# Engineering an antibody Fv against TonB

The target was the protein TonB from Gammaproteobacteria.

Target sequence: MTGLQVGKGQISTNVIPLVRIPPTYPMRAANRRIEGWVKVEFTITKEGRVKDAVVVASQPSSIFNRAALKAIKRWKFKPHIVAGEAVEQRAAQILKFDLKK

Starting Fv, numbered sequentially along each chain: VH: DVQLQESGPSLVKPSQTLSLTCSVTGDSITNDFWSWIRKFPGNRLEYMGFVGSFGGTYYNPSLKSRISITRDTSKNQYYLDLNSVTTEDTATYYCANLFLEYWGQGTLVTVSA VL: DIVLTQSPATLSVTPGNSVSLSCRASQSVRYALHWYQQKSHESPRLLIKYASERVSGIPSRFSGSGSGTDFTLSINSVETEDFGMYFCQQDKSSPFTFGGGTKLEIK

The two are predicted to dock like this:
């Protein structure tokens, strides 16, 4: 039962997306056959929605960032329940940009 | 379960190309990105680079003119080529997935005349 | 490149005692700091990801803490199987980098 405490300098990576919207692959990256990844941090609301999403790491350093943020904001997650109450949870996800379809 | 195994020569002469193979079992290499890491004598670890699901690459700038990482999806293998080696390239070489959760057993490569 | 400085270089401990290993980053890595164990003749084994999240199967005597630039791996009641090298690793910025390691050895 490894859950991160909300707001105490912990991030959960064990969160489960219930709705996962794939990012739009940037045309410049697709044309140059660039693959990579973006790490995003965000808050899962009591309702399972995403707020306060930021890019915290990426490779390459910028080309995928907007696409990752636009995608993660449309994701839905299973709400985090503590003692029978839904609570907000800070989380991280990695979005990989690969050209496999 | 995903397993990785490095293979290749244990001895390479200076100025030659060091070539290694990573064989992946338990999953298709098209389902992740794949990394090479090396550990020098004295326990210093260096991340070398990765190859993506379609073949896109990232190389550590310290190696970019000498390193090539490629793959063969039909064999479920990916490869390291390091050109123009010197004795400073003597190290244990590891393959791993992108974020270093699964590692091979490592293979020691000695560069010596 | 982000430099990770581990201290001490060597830590001698009697089994049953507790220890803390330090990792300092040259600039903030936020929570993107991970801890590995490497025993003699083995590959590295991921213990803790994202500063504090213990990987499934890792004993509860291992814990991690910290964020930003200062990180600690704690081992409560060291067991004989825990002796070996410990590395921190960051993946906030490319290239990924590792600390120089702390050797945990029997006192």
């Amino acid at each position: 039962m490894t859950g991160l405490q909300v707001g105490k300098g912990q991030i959960s990576t064990n969160v489960i997306p219930l709705v996962r919207i794939p990012p739009t692959y940037p045309m410049r990256a697709a044309n140059r056959r660039i693959e990579g990844w973006v790490k995003v941090e965000f808050t899962i609301t009591k309702e399972g929605r995403v707020k306060d999403a930021v890019v915290v790491a990426s490779q390459p350093s910028s080309i995928f960032n907007r696409a990752a943020l636009k995608a993660i904001k449309r994701w839905k997650f299973k709400p985090h329940i503590v003692a029978g109450e839904a609570v907000e949870q800070r989380a991280a996800q990695i979005l990989k940009f690969d050209l496999k379809k | 379960d995903v397993q990785l195994q490095e293979s290749g020569p244990s001895l390479v002469k200076p100025s030659q190309t060091l070539s290694l193979t990573c064989s992946v079992t338990g999953d298709s290499i098209t389902n992740d990105f794949w990394s090479w890491i090396r550990k020098f004598p004295g326990n210093r670890l260096e991340y070398m680079g990765f190859v993506g699901s379609f073949g896109g690459t990232y190389y550590n700038p310290s190696l970019k003119s000498r390193i090539s990482i490629t793959r063969d999806t039909s064999k479920n293998q990916y490869y390291l080529d390091l050109n123009s080696v010197t004795t400073e390239d003597t190290a244990t070489y590891y393959c791993a997935n992108l974020f270093l959760e699964y590692w091979g057993q490592g293979t020691l490569v000695t560069v010596s005349a | 490149d982000i430099v990770l400085t581990q201290s001490p270089a060597t830590l001698s401990v009697t089994p049953g005692n507790s220890v803390s290993l330090s990792c300092r980053a040259s600039q903030s890595v936020r929570y993107a700091l991970h801890w590995y164990q490497q025993k003699s003749h083995e590959s590295p084994r991921l213990l803790i990801k994202y500063a504090s999240e213990r990987v499934s199967g890792i004993p509860s005597r291992f814990s991690g803490s910290g964020s930003g630039t200062d990180f600690t791996l704690s081992i409560n009641s060291v067991e004989t199987e825990d002796f070996g090298m410990y590395f921190c690793q960051q993946d906030k910025s490319s290239p990924f980098t590792f600390g120089g390691g702390t050797k945990l050895e029997i006192k």

All structures and effects on binding were computed rather than measured.

## The heavy-chain loops

The first mutant, heavy N31→I + S53→L, made predicted binding much weaker. In the starting design, heavy N31 in CDR-H1 hydrogen-bonded to TonB K100, and heavy S53 in CDR-H2 to TonB D98. Aliphatic side chains can form neither bond, so the pair probably left hydrophobic groups facing charged ones.

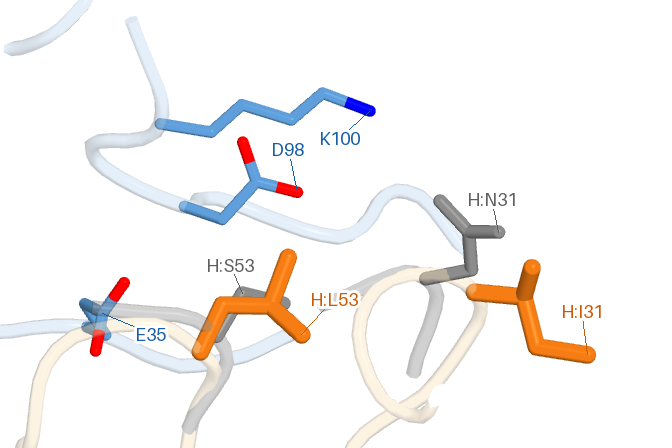
Heavy N31→I + S53→L, with old side chains in gray, new ones in orange and TonB E35, D98 and K100 in blue. Dashes in these pictures mark polar contacts in a single prediction; the text goes by what most predictions agree on, which may be fewer bonds.

With heavy G56→M in place, the Fv was predicted to bind far worse than the starting design. This CDR-H2 glycine had made a backbone hydrogen bond to TonB E35. The mutant could not be placed reliably on the target, perhaps because the long methionine crowded the loop or changed its shape.

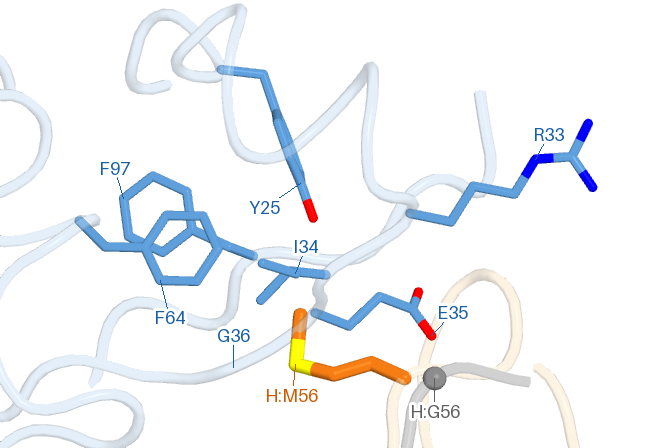
Heavy G56→M laid onto the earlier pose, near TonB R33, I34, E35 and G36.

As for heavy Y58→L, modelled binding suffered badly. The CDR-H2 tyrosine had rested against TonB Q59. A flat ring offers a glutamine a broad surface, which the shorter, branched leucine may have been unable to supply.

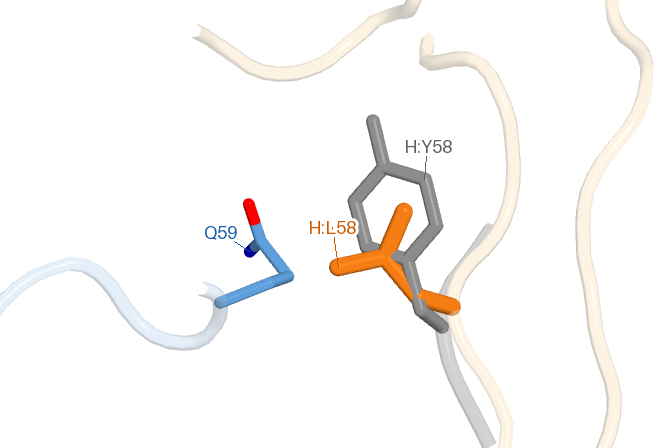
Heavy Y58→L beside TonB Q59.

The Fv was next modified through heavy F50→L + L98→P, and its predicted affinity fell sharply. Heavy F50 in CDR-H2 had touched TonB W37 and Q59, while heavy L98 in CDR-H3 also met W37. Removing a ring and constraining the backbone with proline could each have disturbed the packing around the tryptophan.

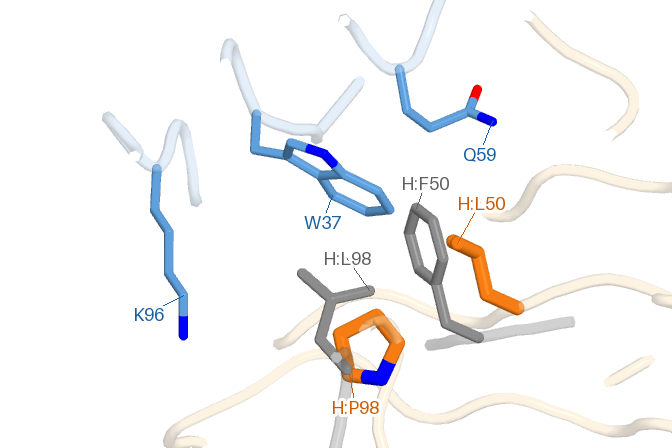
Heavy F50→L + L98→P with TonB W37, Q59 and K96.

## Contacts across both chains

Heavy G55→T + light Y31→L + light D91→E made computed binding far weaker. Heavy G55 had bonded through its backbone to TonB E35, light Y31 in CDR-L1 had lain against TonB G9 and I11, and light D91 in CDR-L3 had formed a salt bridge with TonB K39. Threonine may have strained CDR-H2, or the longer glutamate misplaced its charge, but the effects could not be separated.

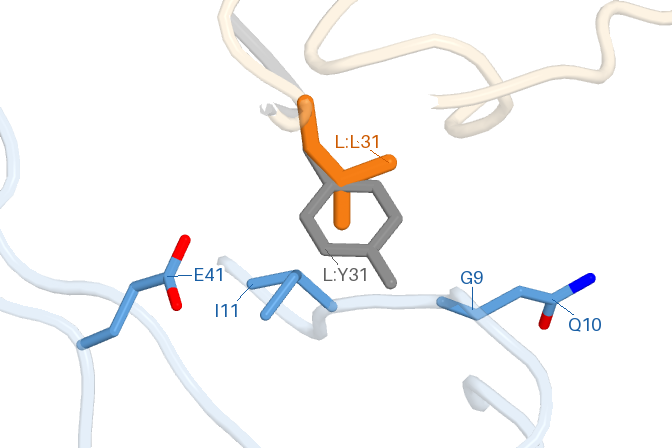
Light Y31→L laid onto the earlier pose, with TonB G9, Q10, I11 and E41.

Carrying heavy F54→P + light R30→E + light K92→L, the Fv was expected to bind much worse. Heavy F54 had contacted TonB R33, E35 and L99 and made a backbone hydrogen bond to E35, which proline, lacking an amide hydrogen, could have disrupted. Light R30 had paired with TonB E41, so reversing its charge probably introduced repulsion. Light K92 had hydrogen-bonded to the backbone of TonB V56, something a leucine side chain cannot do.

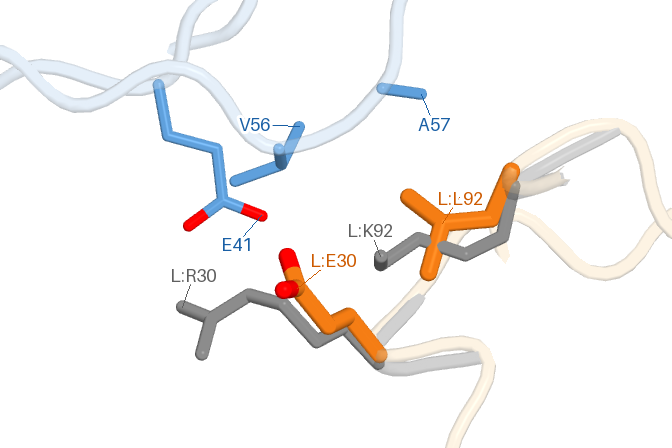
Light R30→E + K92→L laid onto the earlier pose, with TonB E41, V56 and A57.

In the case of heavy N31→I + light D91→N, predicted binding suffered, and the starting design remained the current lead. Isoleucine removed the amide that had bonded to TonB K100, while asparagine removed the charge that had paired with TonB K39. No dependable complex emerged, and either loss could have been responsible.

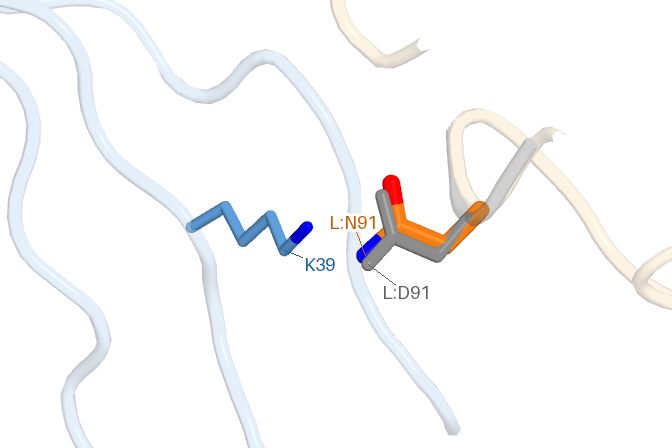
Light D91→N laid onto the earlier pose, beside TonB K39.

## CDR-H2 and the TonB loop around E35

When the Fv was altered by heavy G52→L + heavy F54→R + light Y31→L, its predicted affinity rose, and this mutant became the current lead. Heavy L52 packed against TonB E35, which glycine had only grazed. Heavy R54 kept the backbone bond to E35 and the contacts with E35 and L99, although it lay near the like charge of TonB R33. Light L31 still met TonB I11 but no longer G9.

Elsewhere, heavy F33 shifted from TonB E35 and G36 to W37 and K96, heavy F50 lost W37, and light E53 gained a hydrogen bond to TonB S12. Fuller packing around E35 may have helped, though no substitution could be credited alone. Light Y31→L, part of an earlier unfavorable combination, was evidently tolerated here.

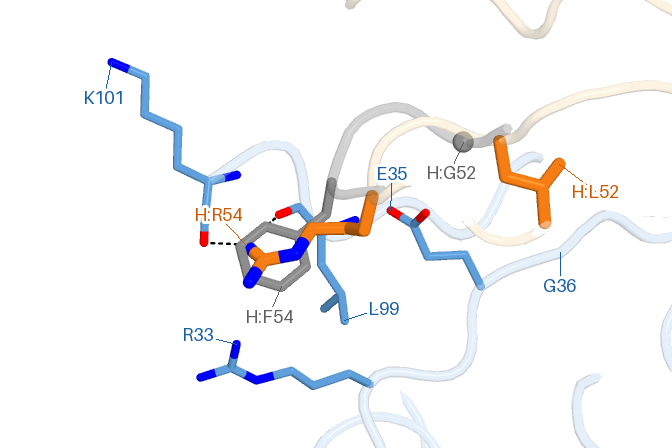
Heavy G52→L + F54→R with TonB R33, E35, G36, L99 and K101.

Heavy L52→A + G56→S made modelled binding stronger again, and both substitutions were carried into the current lead. Heavy A52 still touched TonB E35. Heavy G56 had by then no steady partner, whereas serine hydrogen-bonded to E35 and to the TonB backbone at R33 and E35. Among other shifts, heavy F50 regained TonB W37, and heavy S53 lost a backbone bond to E35. A small hydroxyl side chain apparently suited a site where methionine had not, although shrinking heavy residue 52 may also have contributed.

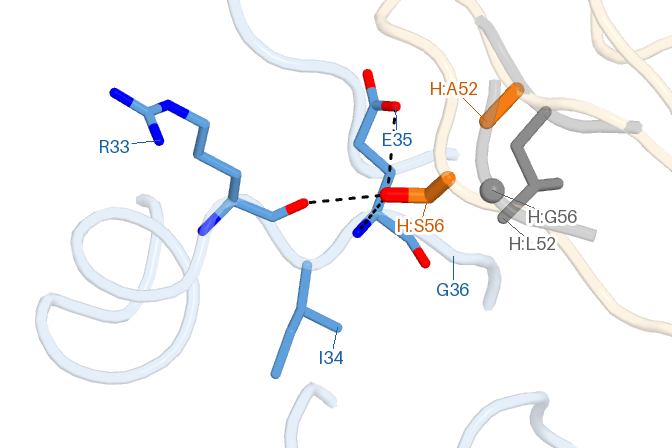
Heavy L52→A + G56→S with TonB R33, I34, E35 and G36.

## The strand surface around TonB W37

With heavy F33→E in place, the Fv was predicted to bind far worse than the current lead. The CDR-H1 ring had covered TonB G36 and D98. Glutamate gave up that flat surface and probably brought a negative charge close to the target's aspartate.

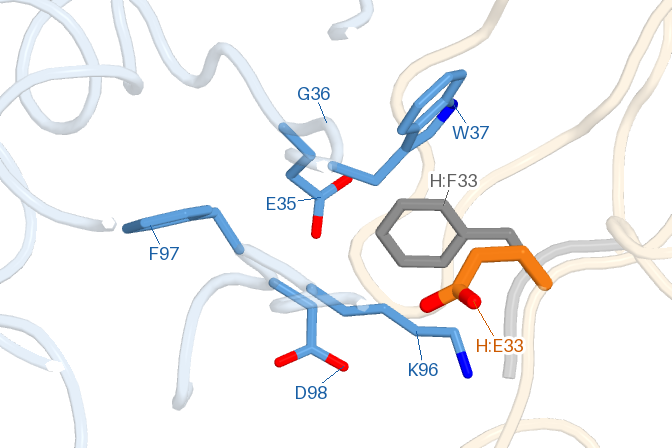
Heavy F33→E laid onto the earlier pose, near TonB E35, G36, W37 and D98.

For heavy F33→L + L98→T + F99→L, computed binding deteriorated greatly. Besides the contacts of heavy F33, heavy L98 and F99 had both leaned on TonB W37, with F99 also reaching TonB I94. All three replacements were smaller, suggesting that this surface needed volume and shape as well as hydrophobicity.

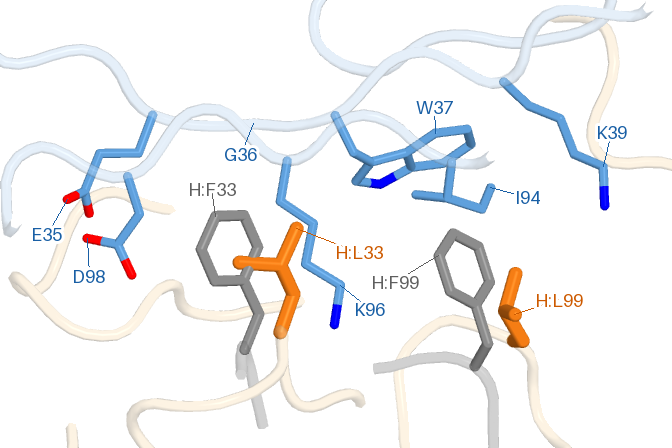
Heavy F33→L + F99→L near TonB G36, W37, I94 and D98.

## The light-chain side of the interface

Modified through heavy N31→W + light K49→S + light E53→Q, the Fv fell steeply in predicted affinity. Heavy N31 had only brushed TonB K96. Light K49, a framework residue, had hydrogen-bonded to TonB T13, and light E53 in CDR-L2 to T13 and N14, including their backbone. Serine may have been too short, glutamine a poorer acceptor or tryptophan too bulky; the modelled complex was too uncertain to tell.

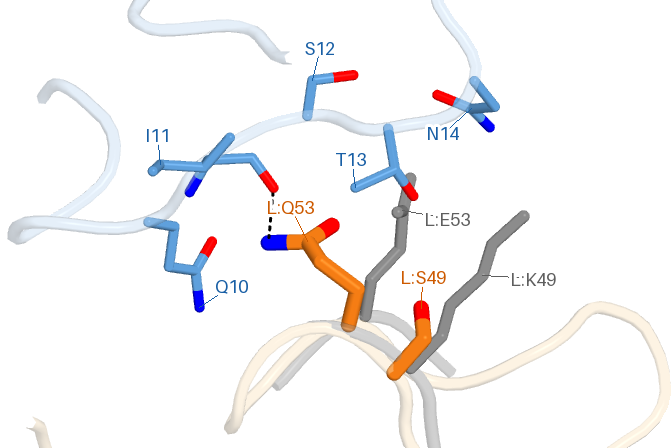
Light K49→S + E53→Q with TonB Q10 through N14.

Light A32→L made predicted binding much stronger and joined the current lead. The CDR-L1 alanine had made no lasting contact, whereas leucine reached TonB V56. Because this substitution came alone, the gain could be assigned to it, most likely through the filling of a gap beside the hydrophobic valine.

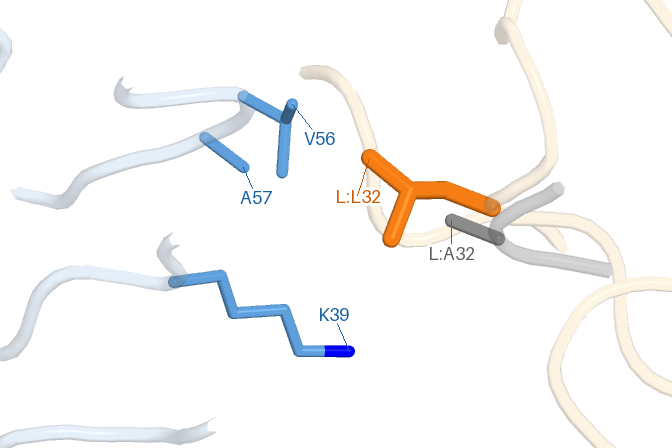
Light A32→L with TonB K39, V56 and A57.

With heavy F99→I + light S52→Y + light D91→M added, the Fv was expected to bind far worse. Heavy F99 had packed against TonB W37, K39 and I94, light D91 had paired with K39, and light S52 had scarcely reached TonB G9 and Q10. The lysine thus lost both an aromatic neighbor and a countercharge, a plausible cause, although the added tyrosine might also have interfered.

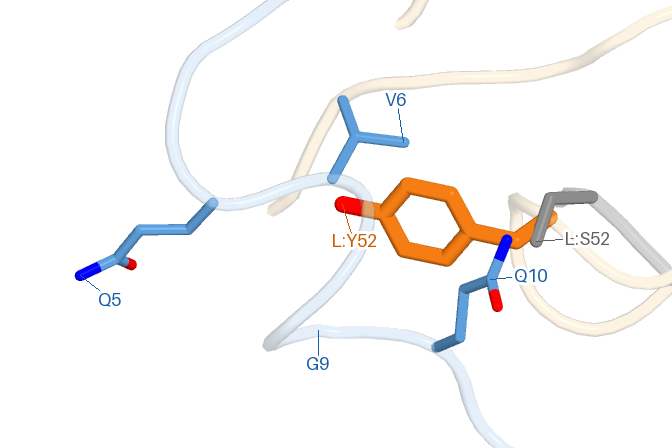
Light S52→Y with TonB Q5, V6, G9 and Q10.

## The heavy chain along TonB's C-terminal segment

As for heavy D32→N + R54→L, modelled binding suffered. The salt bridge from heavy D32 in CDR-H1 to TonB K96 became a hydrogen bond. Heavy L54 retained the backbone bond to TonB E35 and contact with L99 and K100, but lacked arginine's packing against E35 and K101. Elsewhere, heavy F33 gained contact with K96, while light L31 and Y50 lost packing against TonB G9 and K39, respectively. Weaker charge pairing may have accounted for the decline.

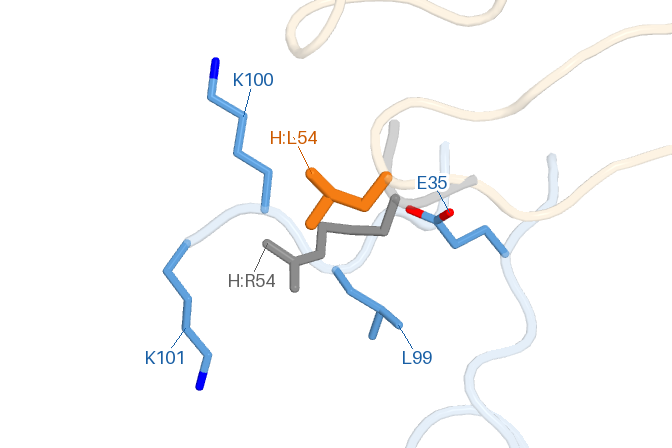
Heavy R54→L with TonB E35, L99, K100 and K101.

When the Fv was changed by heavy F99→Y alone, its predicted affinity dropped sharply. Phenylalanine had sat among TonB W37, K39 and I94, and tyrosine differed only by a hydroxyl. No trustworthy binding geometry was obtained, but the site probably lacked either room or a bonding partner for that group.

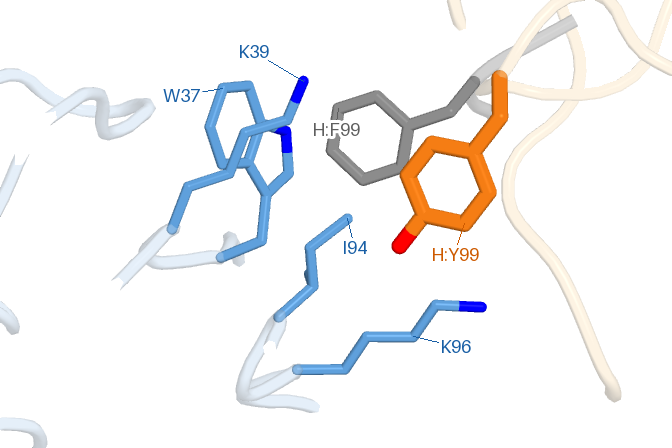
Heavy F99→Y with TonB W37, K39, I94 and K96.

Heavy R54→Y made essentially no difference to predicted binding, and the current lead was kept. Tyrosine preserved the backbone bond to TonB E35 and contact with L99 but gave up packing against E35, K100 and K101; light Y50 again lost its packing against TonB K39. Those contacts therefore seemed dispensable, which pointed, without proof, to heavy D32→N as the costlier half of the earlier pair.

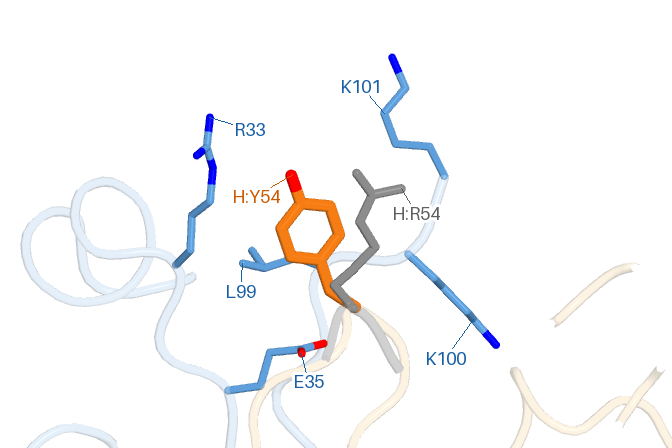
Heavy R54→Y with TonB R33, E35, L99, K100 and K101.

## The interface as a whole

The best design carried heavy G52→A + F54→R + G56→S and light Y31→L + A32→L. It had a confidently modelled interface and was predicted to bind far better than the starting Fv.

Final sequence: VH: DVQLQESGPSLVKPSQTLSLTCSVTGDSITNDFWSWIRKFPGNRLEYMGFVASRGSTYYNPSLKSRISITRDTSKNQYYLDLNSVTTEDTATYYCANLFLEYWGQGTLVTVSA VL: DIVLTQSPATLSVTPGNSVSLSCRASQSVRLLLHWYQQKSHESPRLLIKYASERVSGIPSRFSGSGSGTDFTLSINSVETEDFGMYFCQQDKSSPFTFGGGTKLEIK

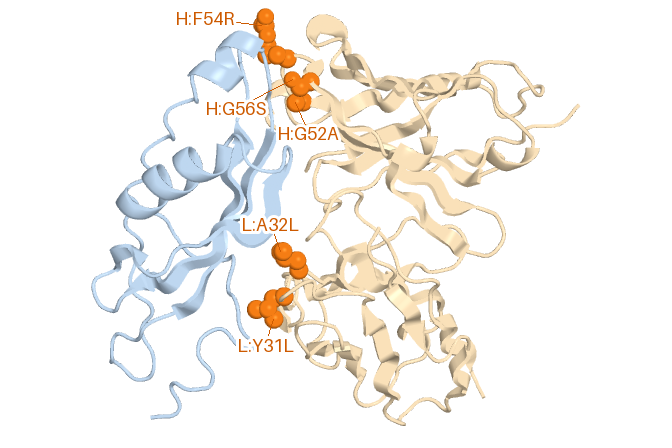
The final complex, with TonB in pale blue, the Fv in pale orange and side chains that differ from the start as orange spheres.

The predictions favored an aromatic and hydrophobic cluster around TonB W37, built from heavy F33, F50, L98 and F99 and light F96, with heavy Y58 against TonB Q59. They also favored leucine at light 32, long enough to reach TonB V56. Single substitutions supported the choices at heavy 33, 58 and 99 and light 32.

Evidence from combined substitutions was less direct. It favored a small residue at heavy 52 and serine at heavy 56 beside TonB E35, aspartates at heavy 32 and light 91 opposite TonB K96 and K39, a positive charge at light 30 opposite TonB E41, and hydrogen-bonding partners at light 49 and 53 for TonB T13. Heavy 54 accepted either arginine or tyrosine with its backbone bond intact.

The predictions argued against shrinking the central aromatic side chains, placing an acid at heavy 33, a hydroxyl on the ring of heavy 99 or a long side chain at heavy 56, and, more tentatively, against prolines in the contacting loops and broken salt bridges.